Target, the serine-protein kinase RsbW from Alphaproteobacteria: MEDTRLDIAATAENLKEIRQFVRNYIDKCGGLDQYKDELVLAIDEACQNVVRHAYKDIKGEIALKLSFKNNEFIVTVEDDGTPAIPEKIKPRNLDDVKPGGLGTFFINQIMDSVSFQLSSPHWTNCLIMKKKIK

Starting antibody Fv: VH: EVKLVESGGGLVKLGGSLKLSCAASGFTFSQSRFSWVRQTPEKRLELVAAIYTSGSSTYYPDTVKGLFTISRDNAKNTLYLQMSRLKSEDTALYYCTRDSSSESTTYLGFYWGQGTSVTVSS VL: DIVLTQSTSSLSASLGDRVTITCRASQDIYNRLSWYQQRPDGTVKLLIYYASNLQSGVPSRFSGSGSGTDYSLTITNLEQEDIATYFCQQKLSFARFTFGGGTKLEIK

A model of the two together, with the target as the first chain:
């Protein structure tokens, strides 16, 4: 399945458009119906975390990338907001940084792999979520 | 070929207004982020306004907030900077800059125009 | 805002020399540092992105290094066209990027 990308303003009003974008992609992949609602929930929670951390004195964007290859669904959520500050977060590595509270709980229940990075030439924060589909 | 061409600079009186334009070509304008960067007479480079792909996400430093307005017209591939109540410290060379939001590009920094000069006189 | 300090504002060197220009950030910028060349006519071009990656079309005599808060640009085999002012830029966030004060390179 071809990868797809959405860049959209990080606002609560746009979360509906993000959910629809994700549903459309999942429908095009085929064979994901039993996973659809939980995948949409995980992605919606990740995007809500970006909206809550919204660019303190700016209105920034979310870059969402979806991939389905080799029965693995991969989601990348990037934002240009305030970077995670290492001294406030004591991770074993950068992928241990938590984006939020209850939302992070649901993401970790749904996804097989969740990592967070301060790694991208164009963006500041990068969350990568993966799920194997059987 | 990426091109950014600024225009609209000139001599303006203290307290006056001026609108800068940046005509863009050679890339997908609607998928780019833009900014205005000025170079002061002391040769310092300063961000004065930034605008994201959507056009509704903008940023201004406190020094120009409420005085400058960045905007974009995706149909005309043009970026604008409206400047109001100009002060002597706004005298500078104003550059239009472009940043891609995609990792797939082979140019991973800002493209710059040639700049347009603004001189604020009393 | 993140302050970038280029401690040397002006540098003089001979053709064929190797020079190193430094840039220190007030906090970790996670290699989100670029180097730009501003020619005397005002033209600005990207040389190095993500601290050490050479932009396509830039001569291999330019290189970048560093991490955390300390970064450098090195130019070997200086040529006449390298007369320019060199700026570092941090872009930890697109909308809050900052520049160093610049280092003017003169030949002879």
């Amino acid at each position: 399945m071809e990868d797809t990308r959405l860049d959209i303003a990080a606002t609560a009003e746009n979360l509906k458009e993000i959910r629809q974008f994700v549903r459309n992609y999942i429908d095009k992949c085929g064979g994901l119906d039993q996973y659809k609602d939980e995948l949409v929930l995980a992605i919606d929670e990740a995007c809500q975390n970006v909206v809550r951390h919204a660019y303190k004195d700016i209105k920034g964007e979310i870059a969402l990338k979806l991939s389905f290859k080799n029965n693995e669904f991969i989601v990348t959520v990037e934002d240009d907001g305030t970077p995670a500050i290492p001294e406030k977060i004591k991770p074993r590595n950068l992928d241990d940084v938590k984006p939020g509270g209850l939302g992070t709980f649901f993401i970790n229940q749904i996804m097989d792999s969740v990592s967070f990075q301060l790694s991208s030439p164009h963006w500041t924060n990068c969350l990568i979520m993966k799920k194997k589909i059987k | 070929e990426v091109k950014l061409v600024e225009s609209g600079g000139g001599l303006v009186k203290l307290g006056g207004s001026l609108k800068l334009s940046c005509a863009a070509s050679g890339f997908t304008f609607s998928q780019s982020r833009f900014s205005w960067v000025r170079q002061t007479p002391e040769k310092r480079l300063e961000l004065v306004a930034a605008i994201y792909t959507s056009g509704s996400s903008t940023y201004y430093p406190d020094t120009v907030k409420g005085l400058f307005t960045i905007s974009r017209d995706n149909a005309k591939n043009t970026l604008y900077l409206q400047m109001s109540r100009l002060k002597s410290e706004d005298t500078a060379l104003y550059y239009c800059t472009r940043d891609s939001s995609s990792e797939s590009t082979t140019y991973l920094g800002f493209y710059w125009g040639q700049g347009t000069s603004v001189t604020v006189s009393s | 805002d993140i302050v970038l300090t280029q401690s040397t504002s002006s540098l003089s060197a001979s053709l064929g020399d190797r020079v190193t220009i430094t840039c220190r950030a007030s906090q970790d910028i996670y290699n989100r540092l670029s180097w730009y060349q501003q020619r005397p006519d005002g033209t600005v071009k990207l040389l190095i992105y993500y601290a050490s990656n050479l932009q396509s079309g830039v001569p291999s005599r330019f290189s970048g290094s560093g991490s955390g808060t300390d970064y450098s640009l090195t130019i070997t085999n200086l040529e006449q066209e390298d007369i320019a002012t060199y700026f570092c830029q941090q872009k930890l966030s697109f909308a809050r990027f900052t520049f160093g004060g610049g280092t003017k390179l003169e030949i002879k």

The site comprised strand residues Arg5, Asp7, Ala9, Glu61 and Thr124, together with loop residues Tyr55, Ile58 to Gly60, Asp80 to Pro83 and Leu118 to Trp123. Antibody residues are marked HC (heavy chain) or LC (light chain) and numbered sequentially along each chain; unmarked residues belong to the target. All structures and binding effects described here were predicted computationally, and none was measured. Each mutant was compared with its parent, the best design at that point.

The first mutant combined HC Ser100Ala and HC Ser102Glu in CDR-H3 and underperformed the starting design in silico. In the parent, HC Ser100 hydrogen-bonded to His122 through its backbone, and HC Ser102 only grazed that histidine. The mutant could not be placed reliably on the target, so the contacts offered no explanation.

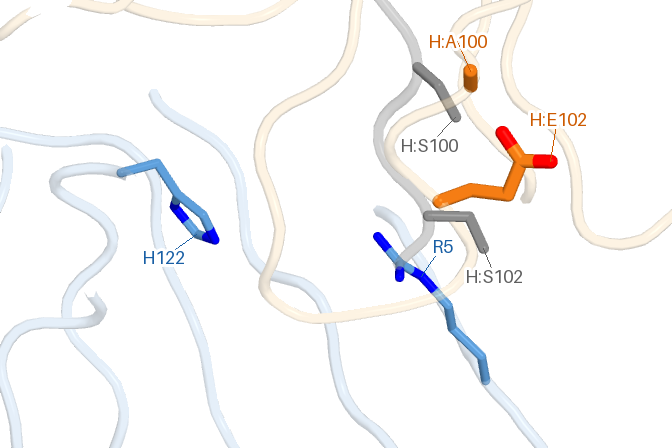
HC Ser100Ala and HC Ser102Glu near Arg5 and His122, with old side chains in gray, new ones in orange and target residues in blue. Throughout, dashed lines are the polar contacts of just the one model drawn; the text follows the consensus of the predictions, so the two can differ.

Pairing HC Ser56Glu with HC Ser57His in CDR-H2 gave a mutant that underperformed by a wide margin. HC Ser56 had made glancing contact with Ala9 and Lys59, while HC Ser57 had rested against Lys59 and Gly60 and hydrogen-bonded to their backbone. Larger side chains may have fitted poorly so close to this loop, but no dependable binding geometry emerged to confirm it.

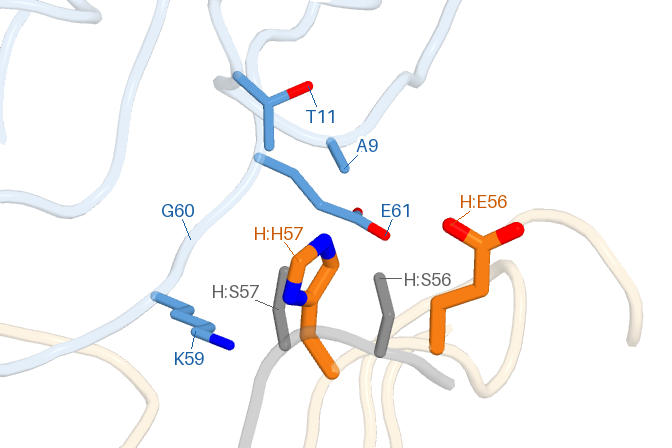
HC Ser56Glu and HC Ser57His beside Ala9, Thr11 and Lys59 to Glu61.

HC Ser101Thr, in CDR-H3, outperformed the parent in silico and was carried forward. Threonine kept the backbone hydrogen bond to Arg5 and the packing against Trp123, although the hydrogen bond to Trp123 was absent. Elsewhere, LC Arg32 gained a bond to the Leu118 backbone. The added methyl group may have suited the tryptophan surface, or the branched side chain may have steadied the loop.

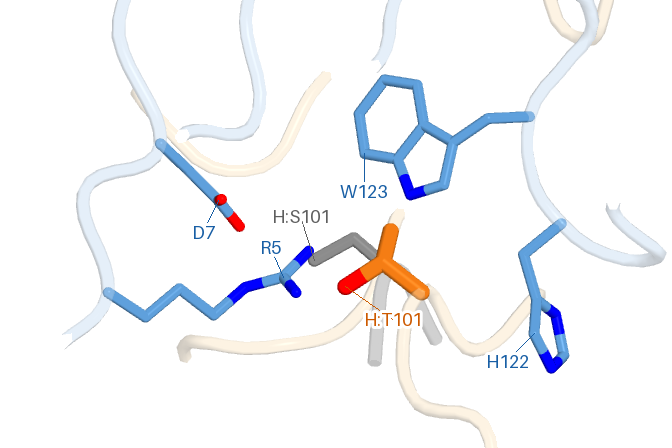
HC Ser101Thr with Arg5, Asp7, His122 and Trp123.

A mutant carrying HC Ser57Arg and HC Thr105Ser greatly underperformed the new parent. HC Ser57 had been bonded to the Gly60 backbone, whereas HC Thr105, in CDR-H3, scarcely reached His122. The mutant's placement was too uncertain to assign contacts. Crowding by the long arginine was a plausible cause, though the mutations were not separated.

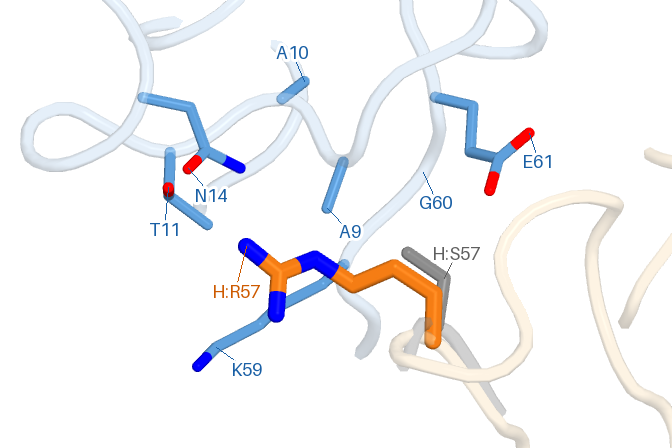
HC Ser57Arg, superimposed on the parent's pose, near Ala9 to Thr11, Asn14 and Lys59 to Glu61.

Together, LC Arg32Lys in CDR-L1 and LC Ser93Gln in CDR-L3 outperformed the parent, and both were retained. Lysine preserved the arginine's hydrogen bonds to the backbone of Leu118, Ser120 and Trp123, as expected of a cationic donor facing carbonyl oxygens, but lacked its Thr124 contacts in this model. Glutamine gave up the serine's bond to the Asp80 side chain, kept the one to its backbone, and reached further to bond with the Gly81 backbone and lie against Gly81 and Pro83. That reach may have helped, but neither mutation could be credited alone.

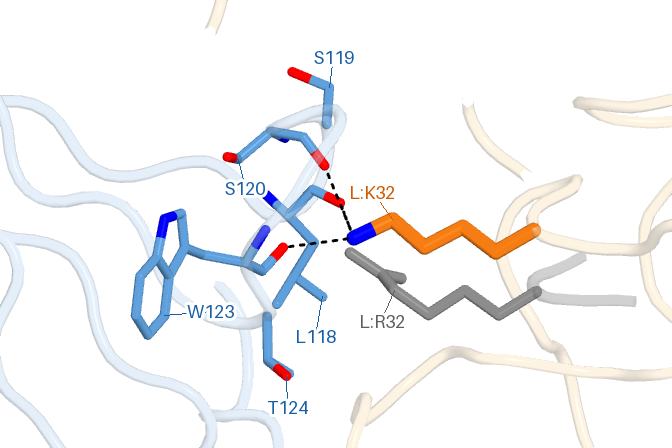
LC Arg32Lys with Leu118, Ser119, Ser120, Trp123 and Thr124.

With HC Gln31Arg in CDR-H1 and LC Ala95Phe in CDR-L3, the next mutant outperformed its parent in silico and replaced it. HC Gln31 had lacked a stable contact, and the arginine only brushed Arg5. LC Ala95 had touched Ile58 and bonded to Asp80 through its backbone; phenylalanine instead spread across Tyr55, Ile58 and Asp80. HC Thr101 also gained a backbone bond to Trp123, while HC Tyr52 lost contact with Gly60. Covering the largely nonpolar Tyr55 and Ile58 with an aromatic ring seemed the likelier benefit, although it was not tested separately.

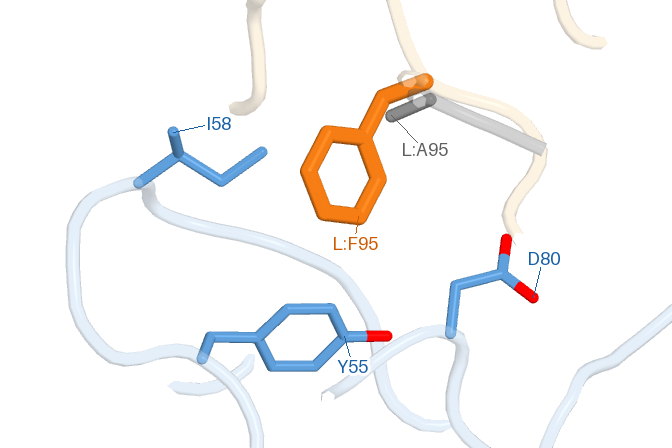
LC Ala95Phe with Tyr55, Ile58 and Asp80.

The CDR-H3 pair HC Ser102Glu and HC Leu108Asn performed on a par with the parent and was not kept. Glutamate maintained the serine's backbone bond to His122 and added packing against Arg5. Asparagine exchanged the leucine's contact with Pro121 for a hydrogen bond to His122, against which it still lay. The new contacts may simply have offset the lost nonpolar one.

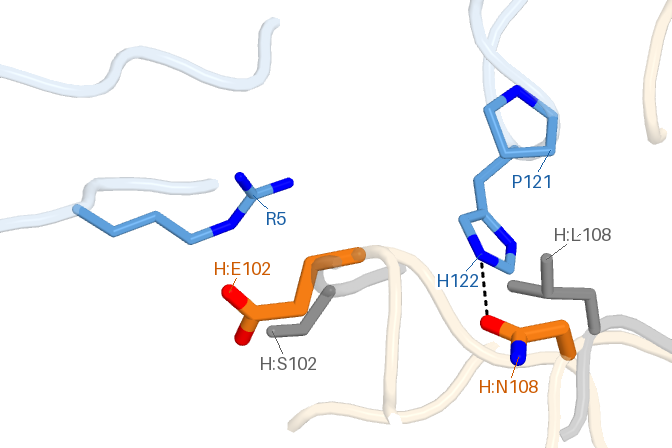
HC Ser102Glu and HC Leu108Asn near Arg5, Pro121 and His122.

On its own, HC Ser102Glu roughly matched the parent, which stayed in place. The bond to His122 persisted, consistent with its being made by the antibody backbone. HC Glu103 gained a salt bridge to Lys65, while HC Thr101 lost its hydrogen bonds to Asp7 and Trp123, suggesting an even exchange.

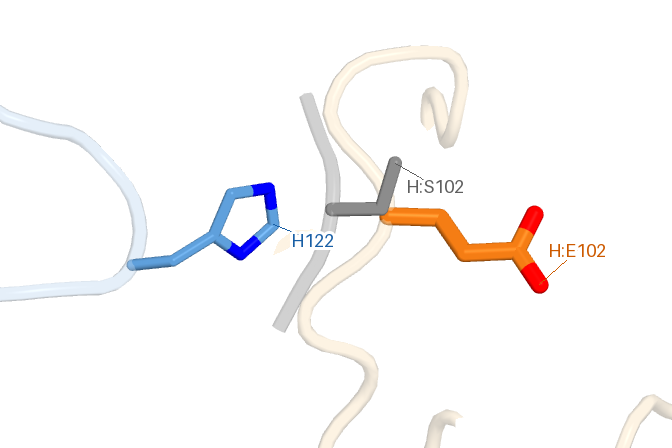
HC Ser102Glu beside His122.

HC Tyr52Ile, in CDR-H2, underperformed in silico. The tyrosine had lain against Glu61, Asp80 and Trp123 and hydrogen-bonded to Asp80, whereas isoleucine reached only Glu61. HC Ser54 and HC Ser57 also lost their bonds to Glu61 and Gly60, respectively, and new packing by HC Thr53 and LC Gln93 did not compensate. The long, hydroxyl-tipped aromatic side chain thus appeared both to bridge separate target segments and to position its own loop.

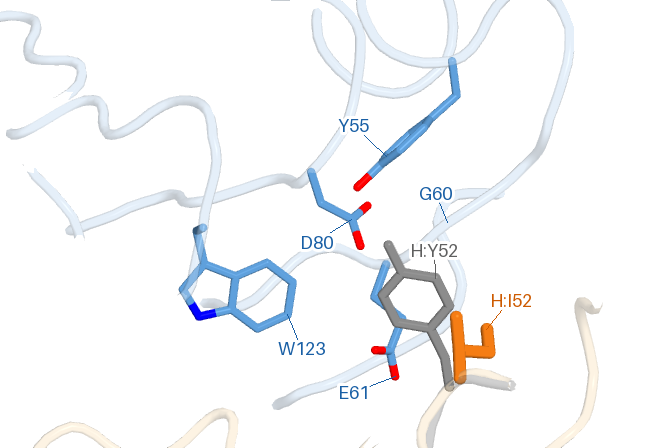
HC Tyr52Ile among Tyr55, Gly60, Glu61, Asp80 and Trp123.

The combination of HC Ser54Asn and HC Tyr59Leu underperformed the parent. Asparagine kept the serine's hydrogen bonds to Glu61 and added packing there, and leucine contacted Ile58 as the tyrosine had. Apart from LC Leu92 no longer resting on Thr124, the contacts gave little explanation for the decline.

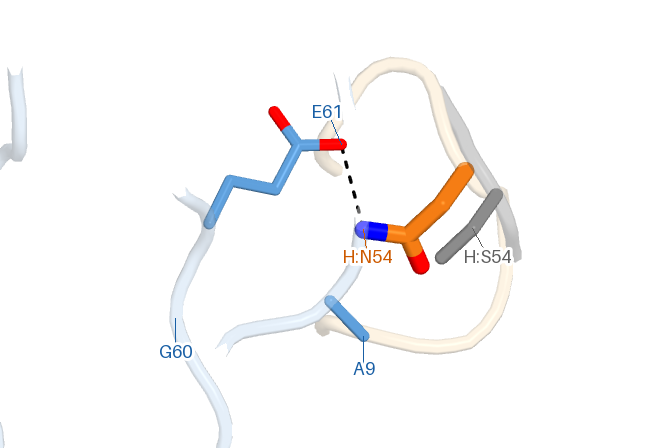
HC Ser54Asn near Ala9, Gly60 and Glu61.

HC Ser100Ala with LC Arg96Leu left computed performance about level, and neither was adopted. Alanine made the same backbone bond to His122 as serine, suggesting that the hydroxyl was dispensable in this parent. Neither arginine nor leucine at LC 96, in CDR-L3, engaged the target consistently. LC Lys32 lost a bond to the Thr124 backbone that was present in this parent, while HC Tyr52 and LC Gln93 gained contact with Gly60 and Pro83, respectively.

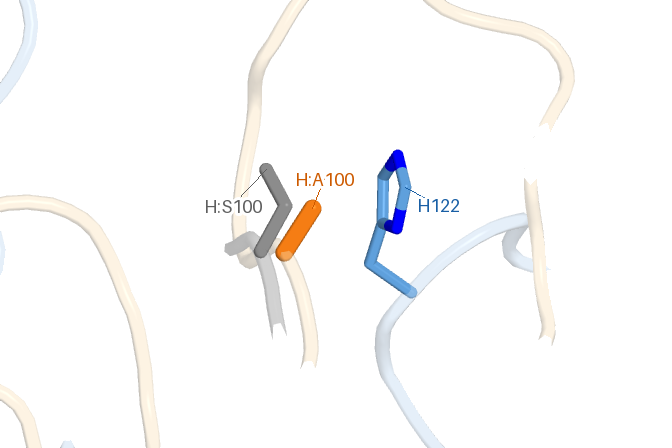
HC Ser100Ala beside His122.

When HC Tyr52Phe was combined with HC Ser57Lys, the mutant severely underperformed in silico. Phenylalanine, lacking the hydroxyl, lost the bond to Asp80 and the packing against Asp80 and Trp123, keeping only Glu61. Lysine lay along Ala9 and Lys59 in place of the serine's contacts with Gly60, and LC Phe95 lost contact with Tyr55. Both the missing hydroxyl and the longer side chain at HC 57 could have contributed.

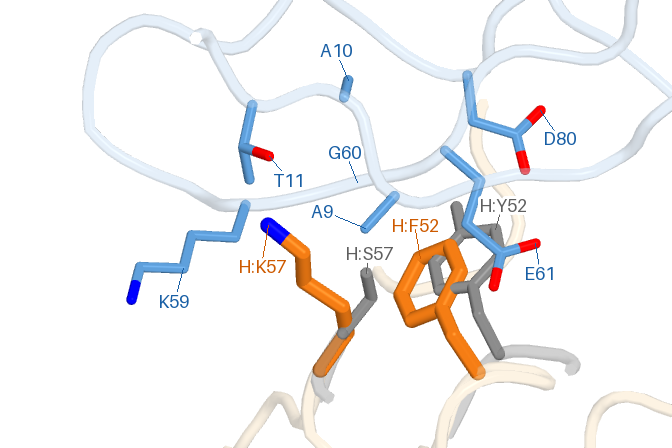
HC Tyr52Phe and HC Ser57Lys with Ala9 to Thr11, Lys59 to Glu61 and Asp80.

The single mutant HC Ser57Val performed comparably to the parent and was not retained. Valine could not make the serine's hydrogen bond to Gly60 but nestled against Ala9, Lys59, Gly60 and Glu61; LC Phe95 again lost Tyr55. Compact nonpolar packing apparently could stand in for that bond, so its loss alone was unlikely to explain the results with histidine, arginine and lysine.

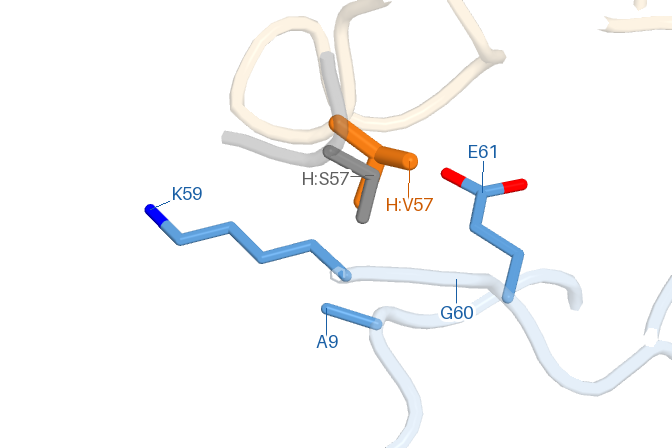
HC Ser57Val with Ala9, Lys59, Gly60 and Glu61.

HC Tyr52Asp together with HC Tyr59His underperformed the parent by a large margin. Aspartate lost the tyrosine's contacts with Asp80 and Trp123 and put a negative charge beside Glu61, while histidine failed to hold the contact with Ile58. HC Ser54 lost its side-chain bond to Glu61, and HC Ser57 shifted from Gly60 to Lys59, although HC Arg33 gained packing against Trp123. Charge repulsion probably compounded the loss of the tyrosine contacts.

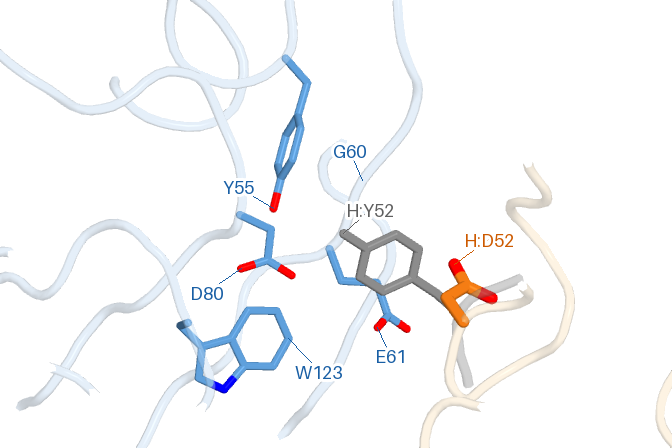
HC Tyr52Asp among Tyr55, Gly60, Glu61, Asp80 and Trp123.

The best design overall carried HC Gln31Arg, HC Ser101Thr, LC Arg32Lys, LC Ser93Gln and LC Ala95Phe. It far outperformed the starting design in silico, and its interface was predicted with moderate confidence.

Final Fv: VH: EVKLVESGGGLVKLGGSLKLSCAASGFTFSRSRFSWVRQTPEKRLELVAAIYTSGSSTYYPDTVKGLFTISRDNAKNTLYLQMSRLKSEDTALYYCTRDSTSESTTYLGFYWGQGTSVTVSS VL: DIVLTQSTSSLSASLGDRVTITCRASQDIYNKLSWYQQRPDGTVKLLIYYASNLQSGVPSRFSGSGSGTDYSLTITNLEQEDIATYFCQQKLQFFRFTFGGGTKLEIK

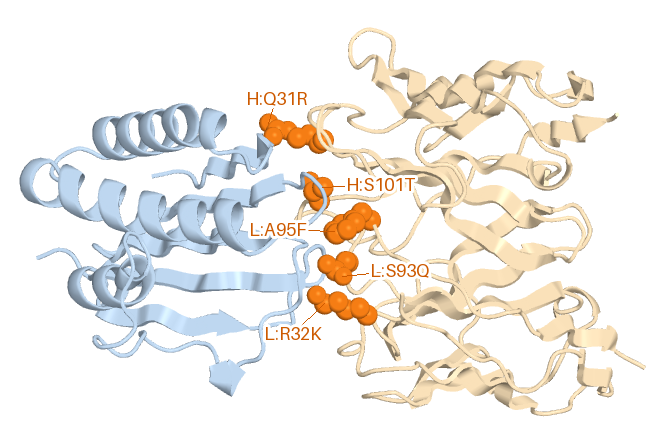
The final complex, with the target in pale blue, the antibody in pale orange and side chains that differ from the start as orange spheres.

Taken together, the predictions favored a binder that met the acidic residues Asp80 and Glu61 with positive charge and hydrogen-bond donors: HC Arg33 in a salt bridge with Asp80, tyrosine at HC 52 spanning both, and small hydroxyl residues at HC 53 and HC 54 facing Glu61. Threonine at HC 101, against Trp123, was the only improvement isolated by a single mutation. The favored paired mutations placed lysine at LC 32 against the backbone from Leu118 to Thr124, glutamine at LC 93 beside Asp80 and Gly81, and phenylalanine at LC 95 over Tyr55 and Ile58. HC Tyr59 on Ile58 and LC Leu92 on Pro83 and Thr124 supplied further packing.

HC 57 accepted compact serine or valine, whereas histidine, arginine and lysine there appeared only in strongly disfavored double mutants. HC 100 and HC 102 met His122 through their backbone and tolerated separate substitutions in the later parent, although changing both in the starting design was unfavorable. The predictions argued most consistently against replacing HC Tyr52, particularly with a residue that would bring negative charge near Glu61, and more tentatively against replacing HC Tyr59.